Side-chain edits in a minibinder against PAI 1

The target was protease synthase and sporulation negative regulatory protein PAI 1 from Enterobacteriaceae, possibly a single domain of it. Its binding site combined a helical face, several strands bearing aromatic and polar side chains, and a loop presenting a proline and a lysine.

Target sequence: MNLTIRYAVPADTPTLQTLGKSSYYHHFKELWDCPVELRQFIDSEYAPDQLENSLNDPSVTWLIAESDKPVGFAKISWDRPVSGGNHSGALLNKLYFAPGETGKGYGRILFEKAIEIARHKEQHFFWLQVLKGNDSGRRFYESLGMQHLADEEFTTPKQKSVLHVFGKCI

Starting binder, 71 residues long: SELEEFMEGIRKFLSSEDEEEAEEAFAIFYRLKKEYAARNGLEEFSHGFLRKKDWEEMVRHYAKAYAEEEQ

Here is the predicted structure of the unmutated complex.
């Protein structure tokens, strides 16, 4: 099936909310100890006002991947300093596909489009964060040439977690 | 007050055995956490709360202010 990648606009808020909530829950539910913390994070991240604000923010770009319908999306933030380092560049905040839409080669296509856009925006470094325990995500980014740079700890009231920081020059 | 809401929210969340009550308590302090982060220029990670040190500092801020206000 042919995949088309387009820029998202504020009218896509309901689409991104639906894709975002279902994709995150499907892929990450087992990495969270507390269902309440997970649900509240999802609801906050994909709240309509949050999505509309970031869709109108020129420092952020959202992409939608479509086959016969929207099947995935990405969020990229431009000119973001890497924590604790000398690098700045494009931060891939999100790259997710709906349940049942993984394993079709779509992730590479969307990732490579994000890199292409980043180069056109004169970004010279591309970086992202992978939650520890998301082994498939880690292997995916490693296969695309991303290199492990650091680990970062974050804490919720009931859980301590680790993010792997990956990056590469572009 | 914002201080009382934060402290009550986190206390209720940590002690509640009822999922619906826990969700209500979490929503209150989670909103206040986001507002605190924004006001203080703190970075939020894509999967959750603040860096461990920033979270601990925020909690200490609210706890200290709460104790001083009660005196």
């Amino acid at each position: 099936m042919n995949l088309t990648i387009r820029y998202a606009v504020p009218a896509d808020t309901p689409t991104l909310q639906t894709l975002g909530k279902s994709s995150y829950y499907h892929h990450f539910k087992e990495l969270w100890d507390c269902p309440v913390e997970l649900r509240q994070f999802i609801d906050s991240e994909y709240a309509p006002d949050q999505l509309e604000n970031s869709l109108n923010d020129p420092s952020v770009t959202w992409l939608i991947a479509e086959s016969d319908k929207p099947v995935g999306f990405a969020k990229i933030s431009w000119d973001r300093p890497v924590s604790g380092g000398n690098h700045s560049g494009a931060l891939l905040n999100k790259l997710y596909f709906a349940p049942g839409e993984t394993g079709k080669g779509y992730g590479r296509i969307l990732f490579e489009k994000a890199i292409e856009i980043a180069r056109h925006k004169e970004q010279h470094f591309f970086w992202l964060q992978v939650l520890k325990g998301n082994d498939s995500g880690r292997r995916f980014y490693e296969s695309l040439g991303m290199q492990h740079l650091a680990d970062e700890e974050f804490t919720t009231p009931k859980q301590k977690s680790v993010l792997h920081v990956f990056g590469k020059c572009i | 007050s914002e201080l009382e809401e934060f402290m009550e929210g986190i206390r209720k969340f940590l002690s509640s055995e009822d999922e619906e009550e826990a969700e209500e308590a979490f929503a209150i302090f989670y909103r206040l956490k986001k507002e605190y982060a924004a006001r203080n220029g703190l970075e939020e990670f894509s999967h959750g709360f603040l860096r461990k040190k920033d979270w601990e500092e925020m909690v200490r801020h609210y706890a200290k202010a709460y104790a001083e206000e009660e005196q």

All structures and binding effects described here were computed, and none was measured.

In the starting model, the binder's first two helices lay against target V36, E37 and P157. A binder loop reached toward target Y24 and the strands, and the third helix met target E153, T155 and P157. A script made each variant from the incumbent, meaning the best design up to that point.

For the F26Y variant, predicted binding improved greatly. In the binder's second helix, both phenylalanine and tyrosine rested against target V36, E37, Q40 and P157. Elsewhere, binder I10 gained contact with target P157, and binder Y30 with target Q40. A ring with a hydroxyl may suit this partly polar patch, although no new hydrogen bond appeared. The variant became the incumbent.

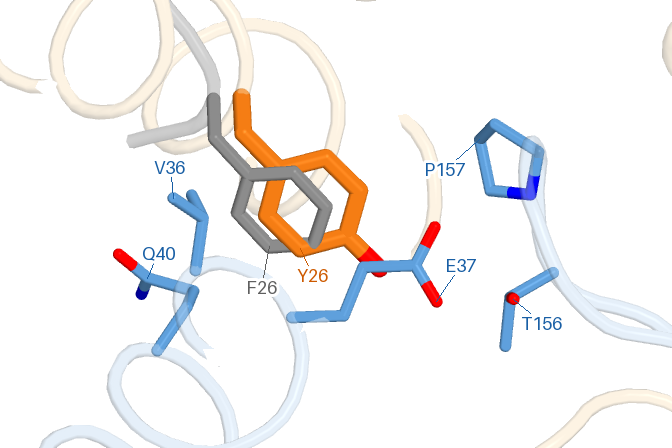
F26Y beside target V36, E37, Q40 and P157, with the old side chain gray, the new one orange and target residues blue. Here and below, any dashes link polar atoms that lie close in one sampled model; a bond that most other predictions lack is treated as absent in the text.

The takeaway for W55Y was that modelled binding improved. Tyrosine in the third helix touched target T155, T156 and P157, just as the larger tryptophan had, so the contacts did not explain the gain. The edit was carried forward.

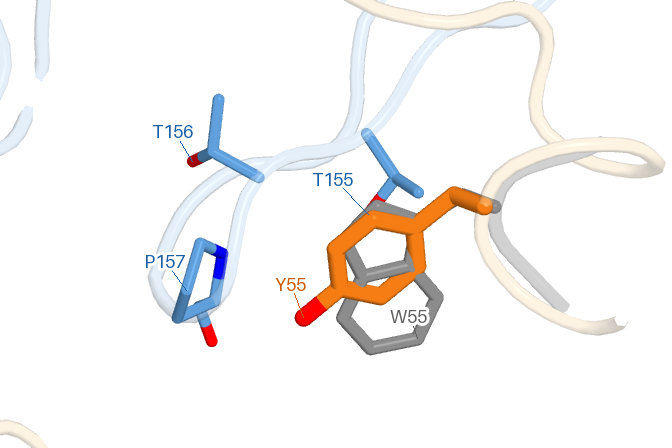
W55Y with target T155, T156 and P157.

F45S against the incumbent gave the predicted advantage to the variant. This binder loop phenylalanine had touched target S83, Q129, E152, F154 and L163, whereas serine retained only F154. Perhaps the bulky ring was an awkward fit among partly polar neighbours, since its broader contact brought no advantage. Serine was kept.

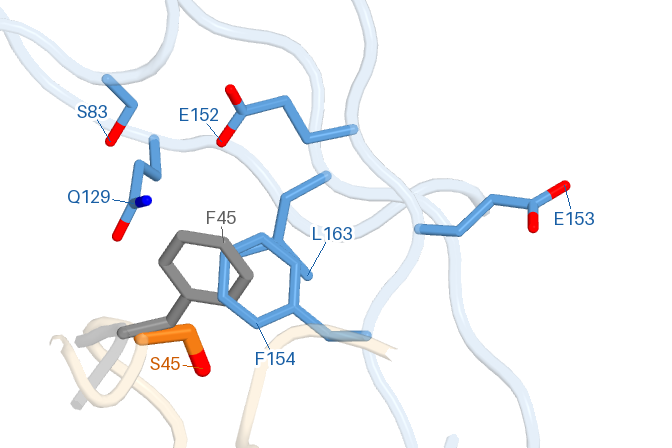
F45S among target S83, Q129, E152, F154 and L163.

Computed binding after L3A/F49M was better than the incumbent's. Position 3, in the first helix, had no lasting target contact before or after. In the binder loop, methionine preserved the phenylalanine's contacts with target W32, F154, T156 and S161 but gave up target L163, which binder H47 now touched. A flexible nonpolar chain may have let the loop settle, but neither edit was tested alone. Both were carried forward.

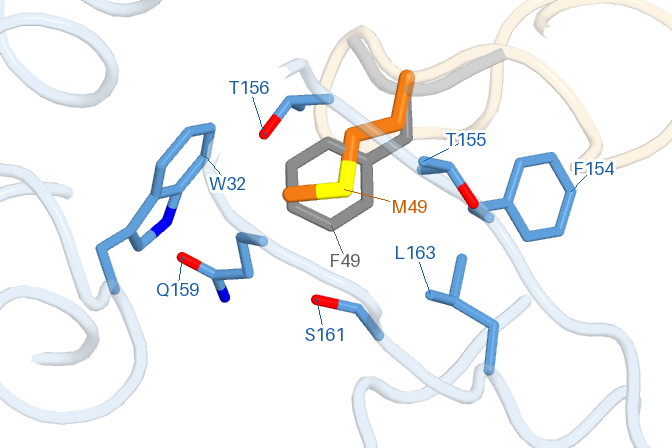
F49M with target W32, F154, T156, S161 and L163.

For the E23R variant, binding was predicted to remain about the same. Reversing this charge in the second helix removed a salt bridge to target R39 while preserving contact with target V36. The bridge apparently contributed little, and the incumbent stayed.

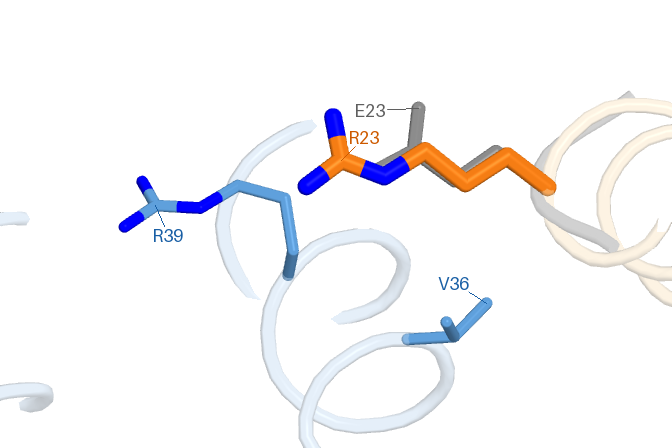
E23R beside target V36 and R39.

The verdict on Y26K was that predicted binding deteriorated sharply. Lysine still touched target V36 and Q40, and hydrogen-bonded to the latter, but lost the ring's contacts with target E37 and P157. Neighbouring contacts shifted too: binder Y30, for example, left target S44 and formed a hydrogen bond to target E37. New polar bonds seemingly could not replace an aromatic ring spanning the target's helix and proline. Tyrosine stayed.

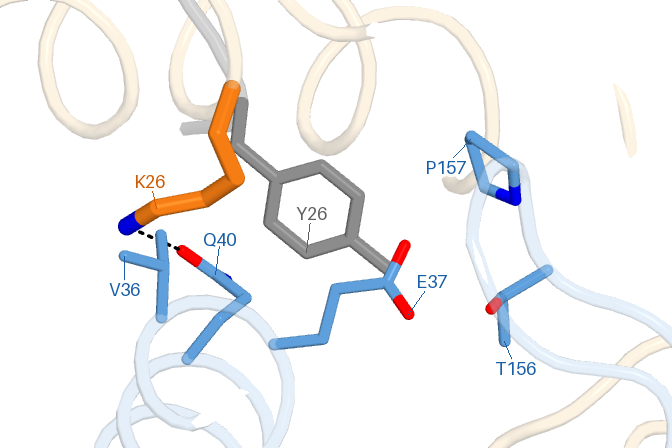
Y26K with target V36, E37, Q40 and P157.

E23Q against the incumbent was a tie in modelled binding. Glutamine touched target V36 and R39, trading the salt bridge for a hydrogen bond to the V36 backbone. This again suggested that the negative charge was dispensable. The edit was not kept.

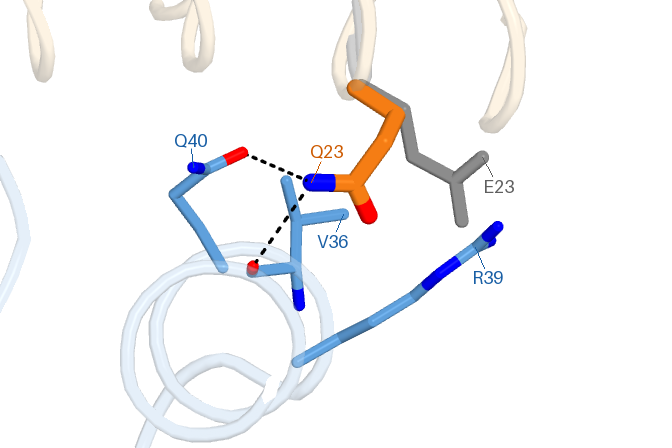
E23Q near target V36, R39 and Q40.

Expected binding after E23D was on par with the incumbent's. The shorter acid maintained both the contact with target V36 and the salt bridge to target R39. Every residue tried here reached that valine, and neither charge nor length seemed important. Glutamate remained.

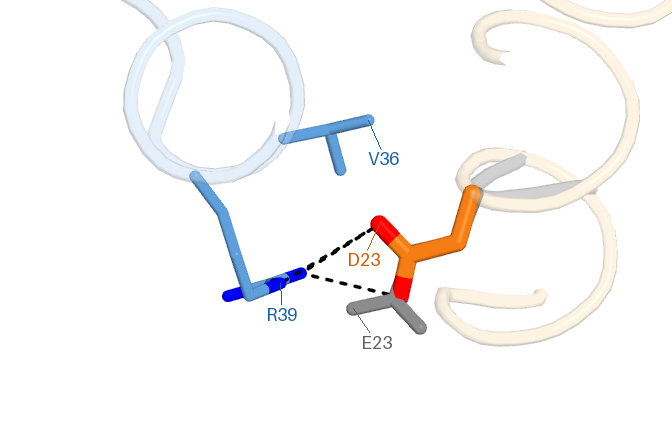
D23 and the original glutamate in the E23D edit, beside target V36 and R39.

For the A22M variant, computed binding was essentially unchanged. Alanine in the second helix had only grazed target V36, while methionine settled against it. Covering more of the valine brought no evident benefit, so the incumbent stood.

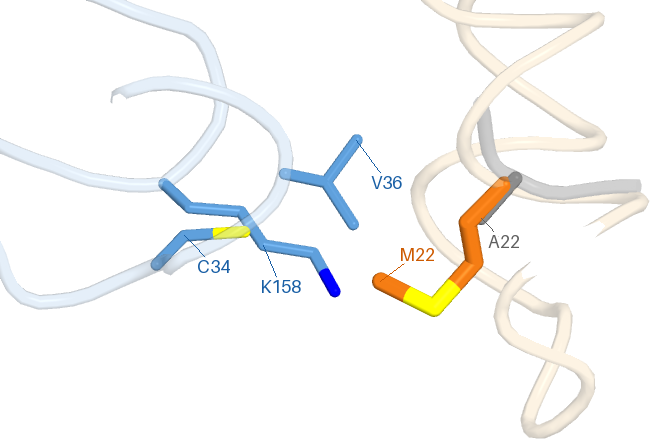
A22M with target C34, V36 and K158.

The upshot of H47W was that predicted binding deteriorated. In the binder loop, histidine had hydrogen-bonded to target Y24 and nestled among target Y24, F28, L131 and L163. Tryptophan kept the bond, lost F28 and added target W32, F41, Q129 and V130, while binder M49 lost target S161. The larger ring may have sat less comfortably in the pocket and disturbed the loop. Histidine was retained.

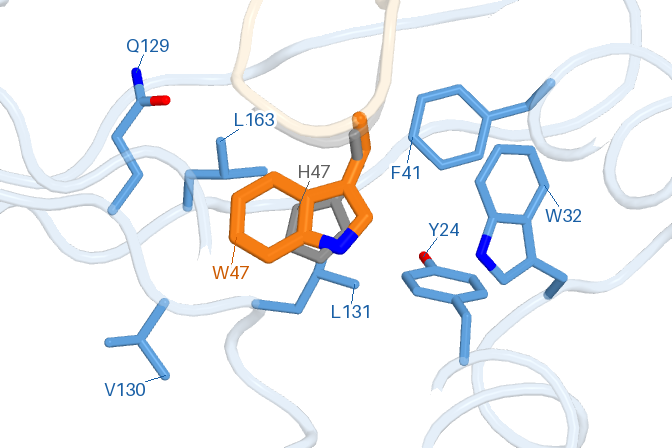
H47W among target Y24, W32, F41, Q129, L131 and L163.

K52N versus the incumbent came out as a predicted draw. At this third-helix position, asparagine gave up lysine's salt bridge to target E153 and gained a hydrogen bond to target T155. Both residues lay against E153 and bonded to it backbone to backbone, which may have mattered more than either side chain. Lysine stayed.

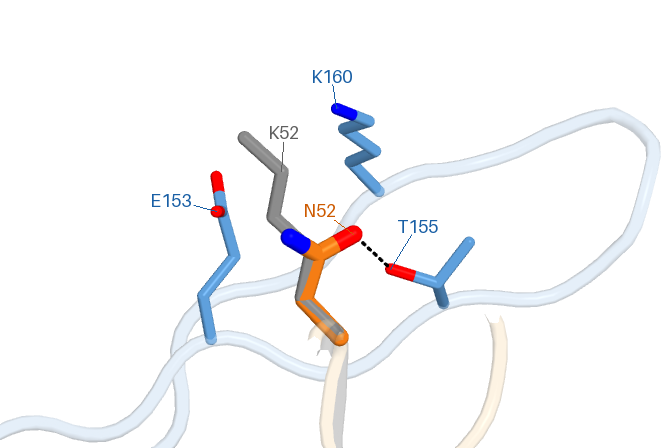
K52N beside target E153, T155 and K160.

Modelled binding after F13N was worse than the incumbent's. From the first helix, phenylalanine had covered target C34, V36, E37, P157 and K158. Asparagine replaced that packing with a hydrogen bond to E37 and a backbone hydrogen bond to K158. Binder I10 also lost target P157, and binder E43 lost its salt bridge to target R80. As at binder position 26, polar bonds appeared to be a poor substitute for a broad ring, and the edit was dropped.

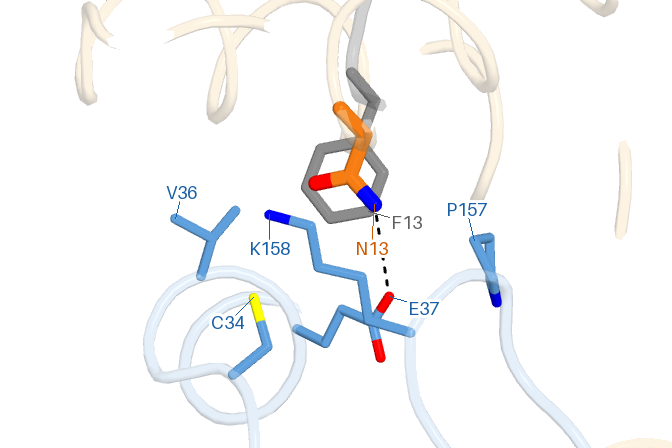
F13N with target C34, V36, E37, P157 and K158.

For the L14M variant, binding was expected to persist at about the same level. Methionine in the first helix leaned on target P157 and K158 as leucine had, consistent with an exchange of similarly sized nonpolar chains. The incumbent was unchanged.

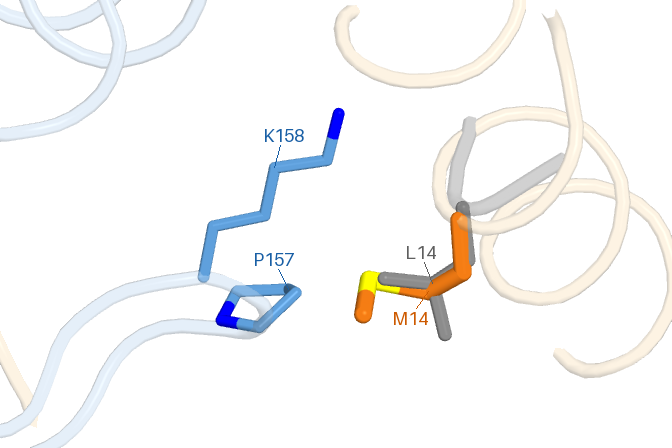
L14M beside target P157 and K158.

The takeaway for L14F was that computed binding held steady. The ring met the same target residues, P157 and K158, although binder I10 lost touch with the proline. This position seemed to accept several nonpolar shapes without rewarding extra bulk. Leucine remained.

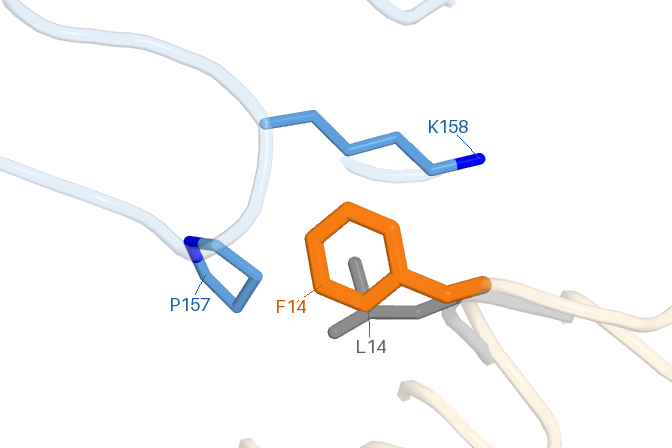
L14F with target P157 and K158.

S46E against the incumbent left neither with a predicted advantage. In the binder loop, glutamate lost serine's side-chain hydrogen bond to target Q129 and instead touched and hydrogen-bonded to target N93. The backbone hydrogen bond to Q129 survived, so one polar contact may simply have offset another. Serine stayed.

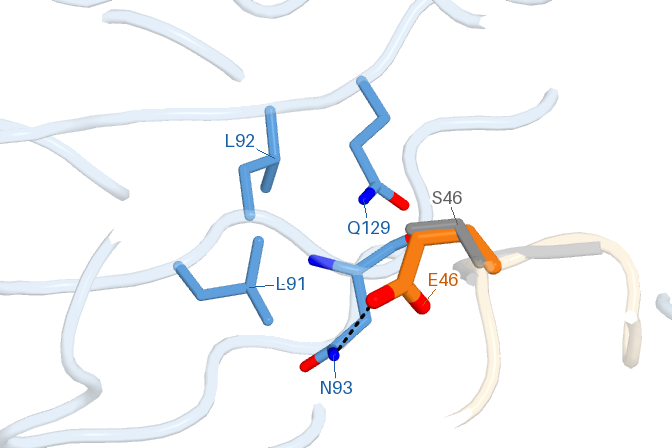
S46E near target L92, N93 and Q129.

Predicted binding after I10L/R51S was level with the incumbent's. Leucine in the first helix preserved isoleucine's contact with target P157. Serine in the binder loop still touched target F154, but lacked arginine's hydrogen bond to target S83 and salt bridge to target E152. Those links looked dispensable, though the paired edits could have masked opposing effects. Neither was kept.

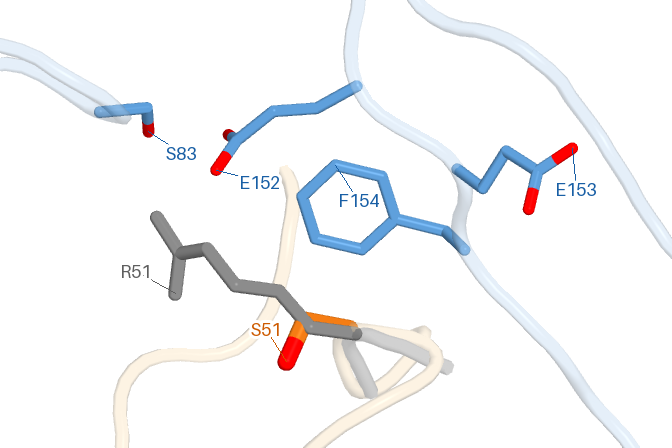
R51S with target S83, E152 and F154.

The best design overall was L3A/F26Y/F45S/F49M/W55Y, whose predicted binding was far better than that of the starting binder. Its interface was modelled with confidence.

Final sequence: SEAEEFMEGIRKFLSSEDEEEAEEAYAIFYRLKKEYAARNGLEESSHGMLRKKDYEEMVRHYAKAYAEEEQ

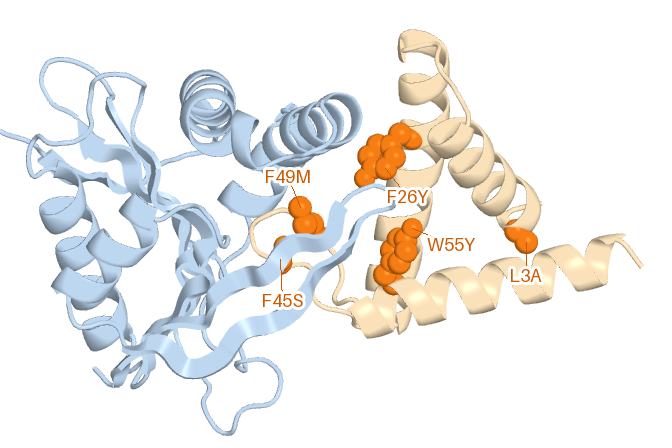
The final complex, with the target pale blue, the binder pale orange and side chains that differ from the start shown as orange spheres.

Against this target, the predictions favored aromatic rings at binder positions 13 and 26, spanning target V36, E37 and P157. Phenylalanine served at 13, and tyrosine was much the best of those tried at 26. Around the same proline, they favored tyrosine over tryptophan at binder position 55 and allowed several nonpolar residues at 14. In the binder loop, they preferred a small serine at 45 and histidine at 47, bonded to target Y24. Methionine at binder position 49 was supported only together with alanine at 3. Backbone hydrogen bonds from binder positions 46, 50 and 52 tied the final model to the target's strands.

The predictions argued against replacing the rings at binder positions 13 and 26 with polar, nonaromatic chains, and against bulky rings at 45 or a larger one at 47. Rearranging salt bridges and side-chain hydrogen bonds at binder positions 23, 46 and 52 made little computed difference. What they favored was a side chain of suitable shape at each central position, even when it touched less of the target.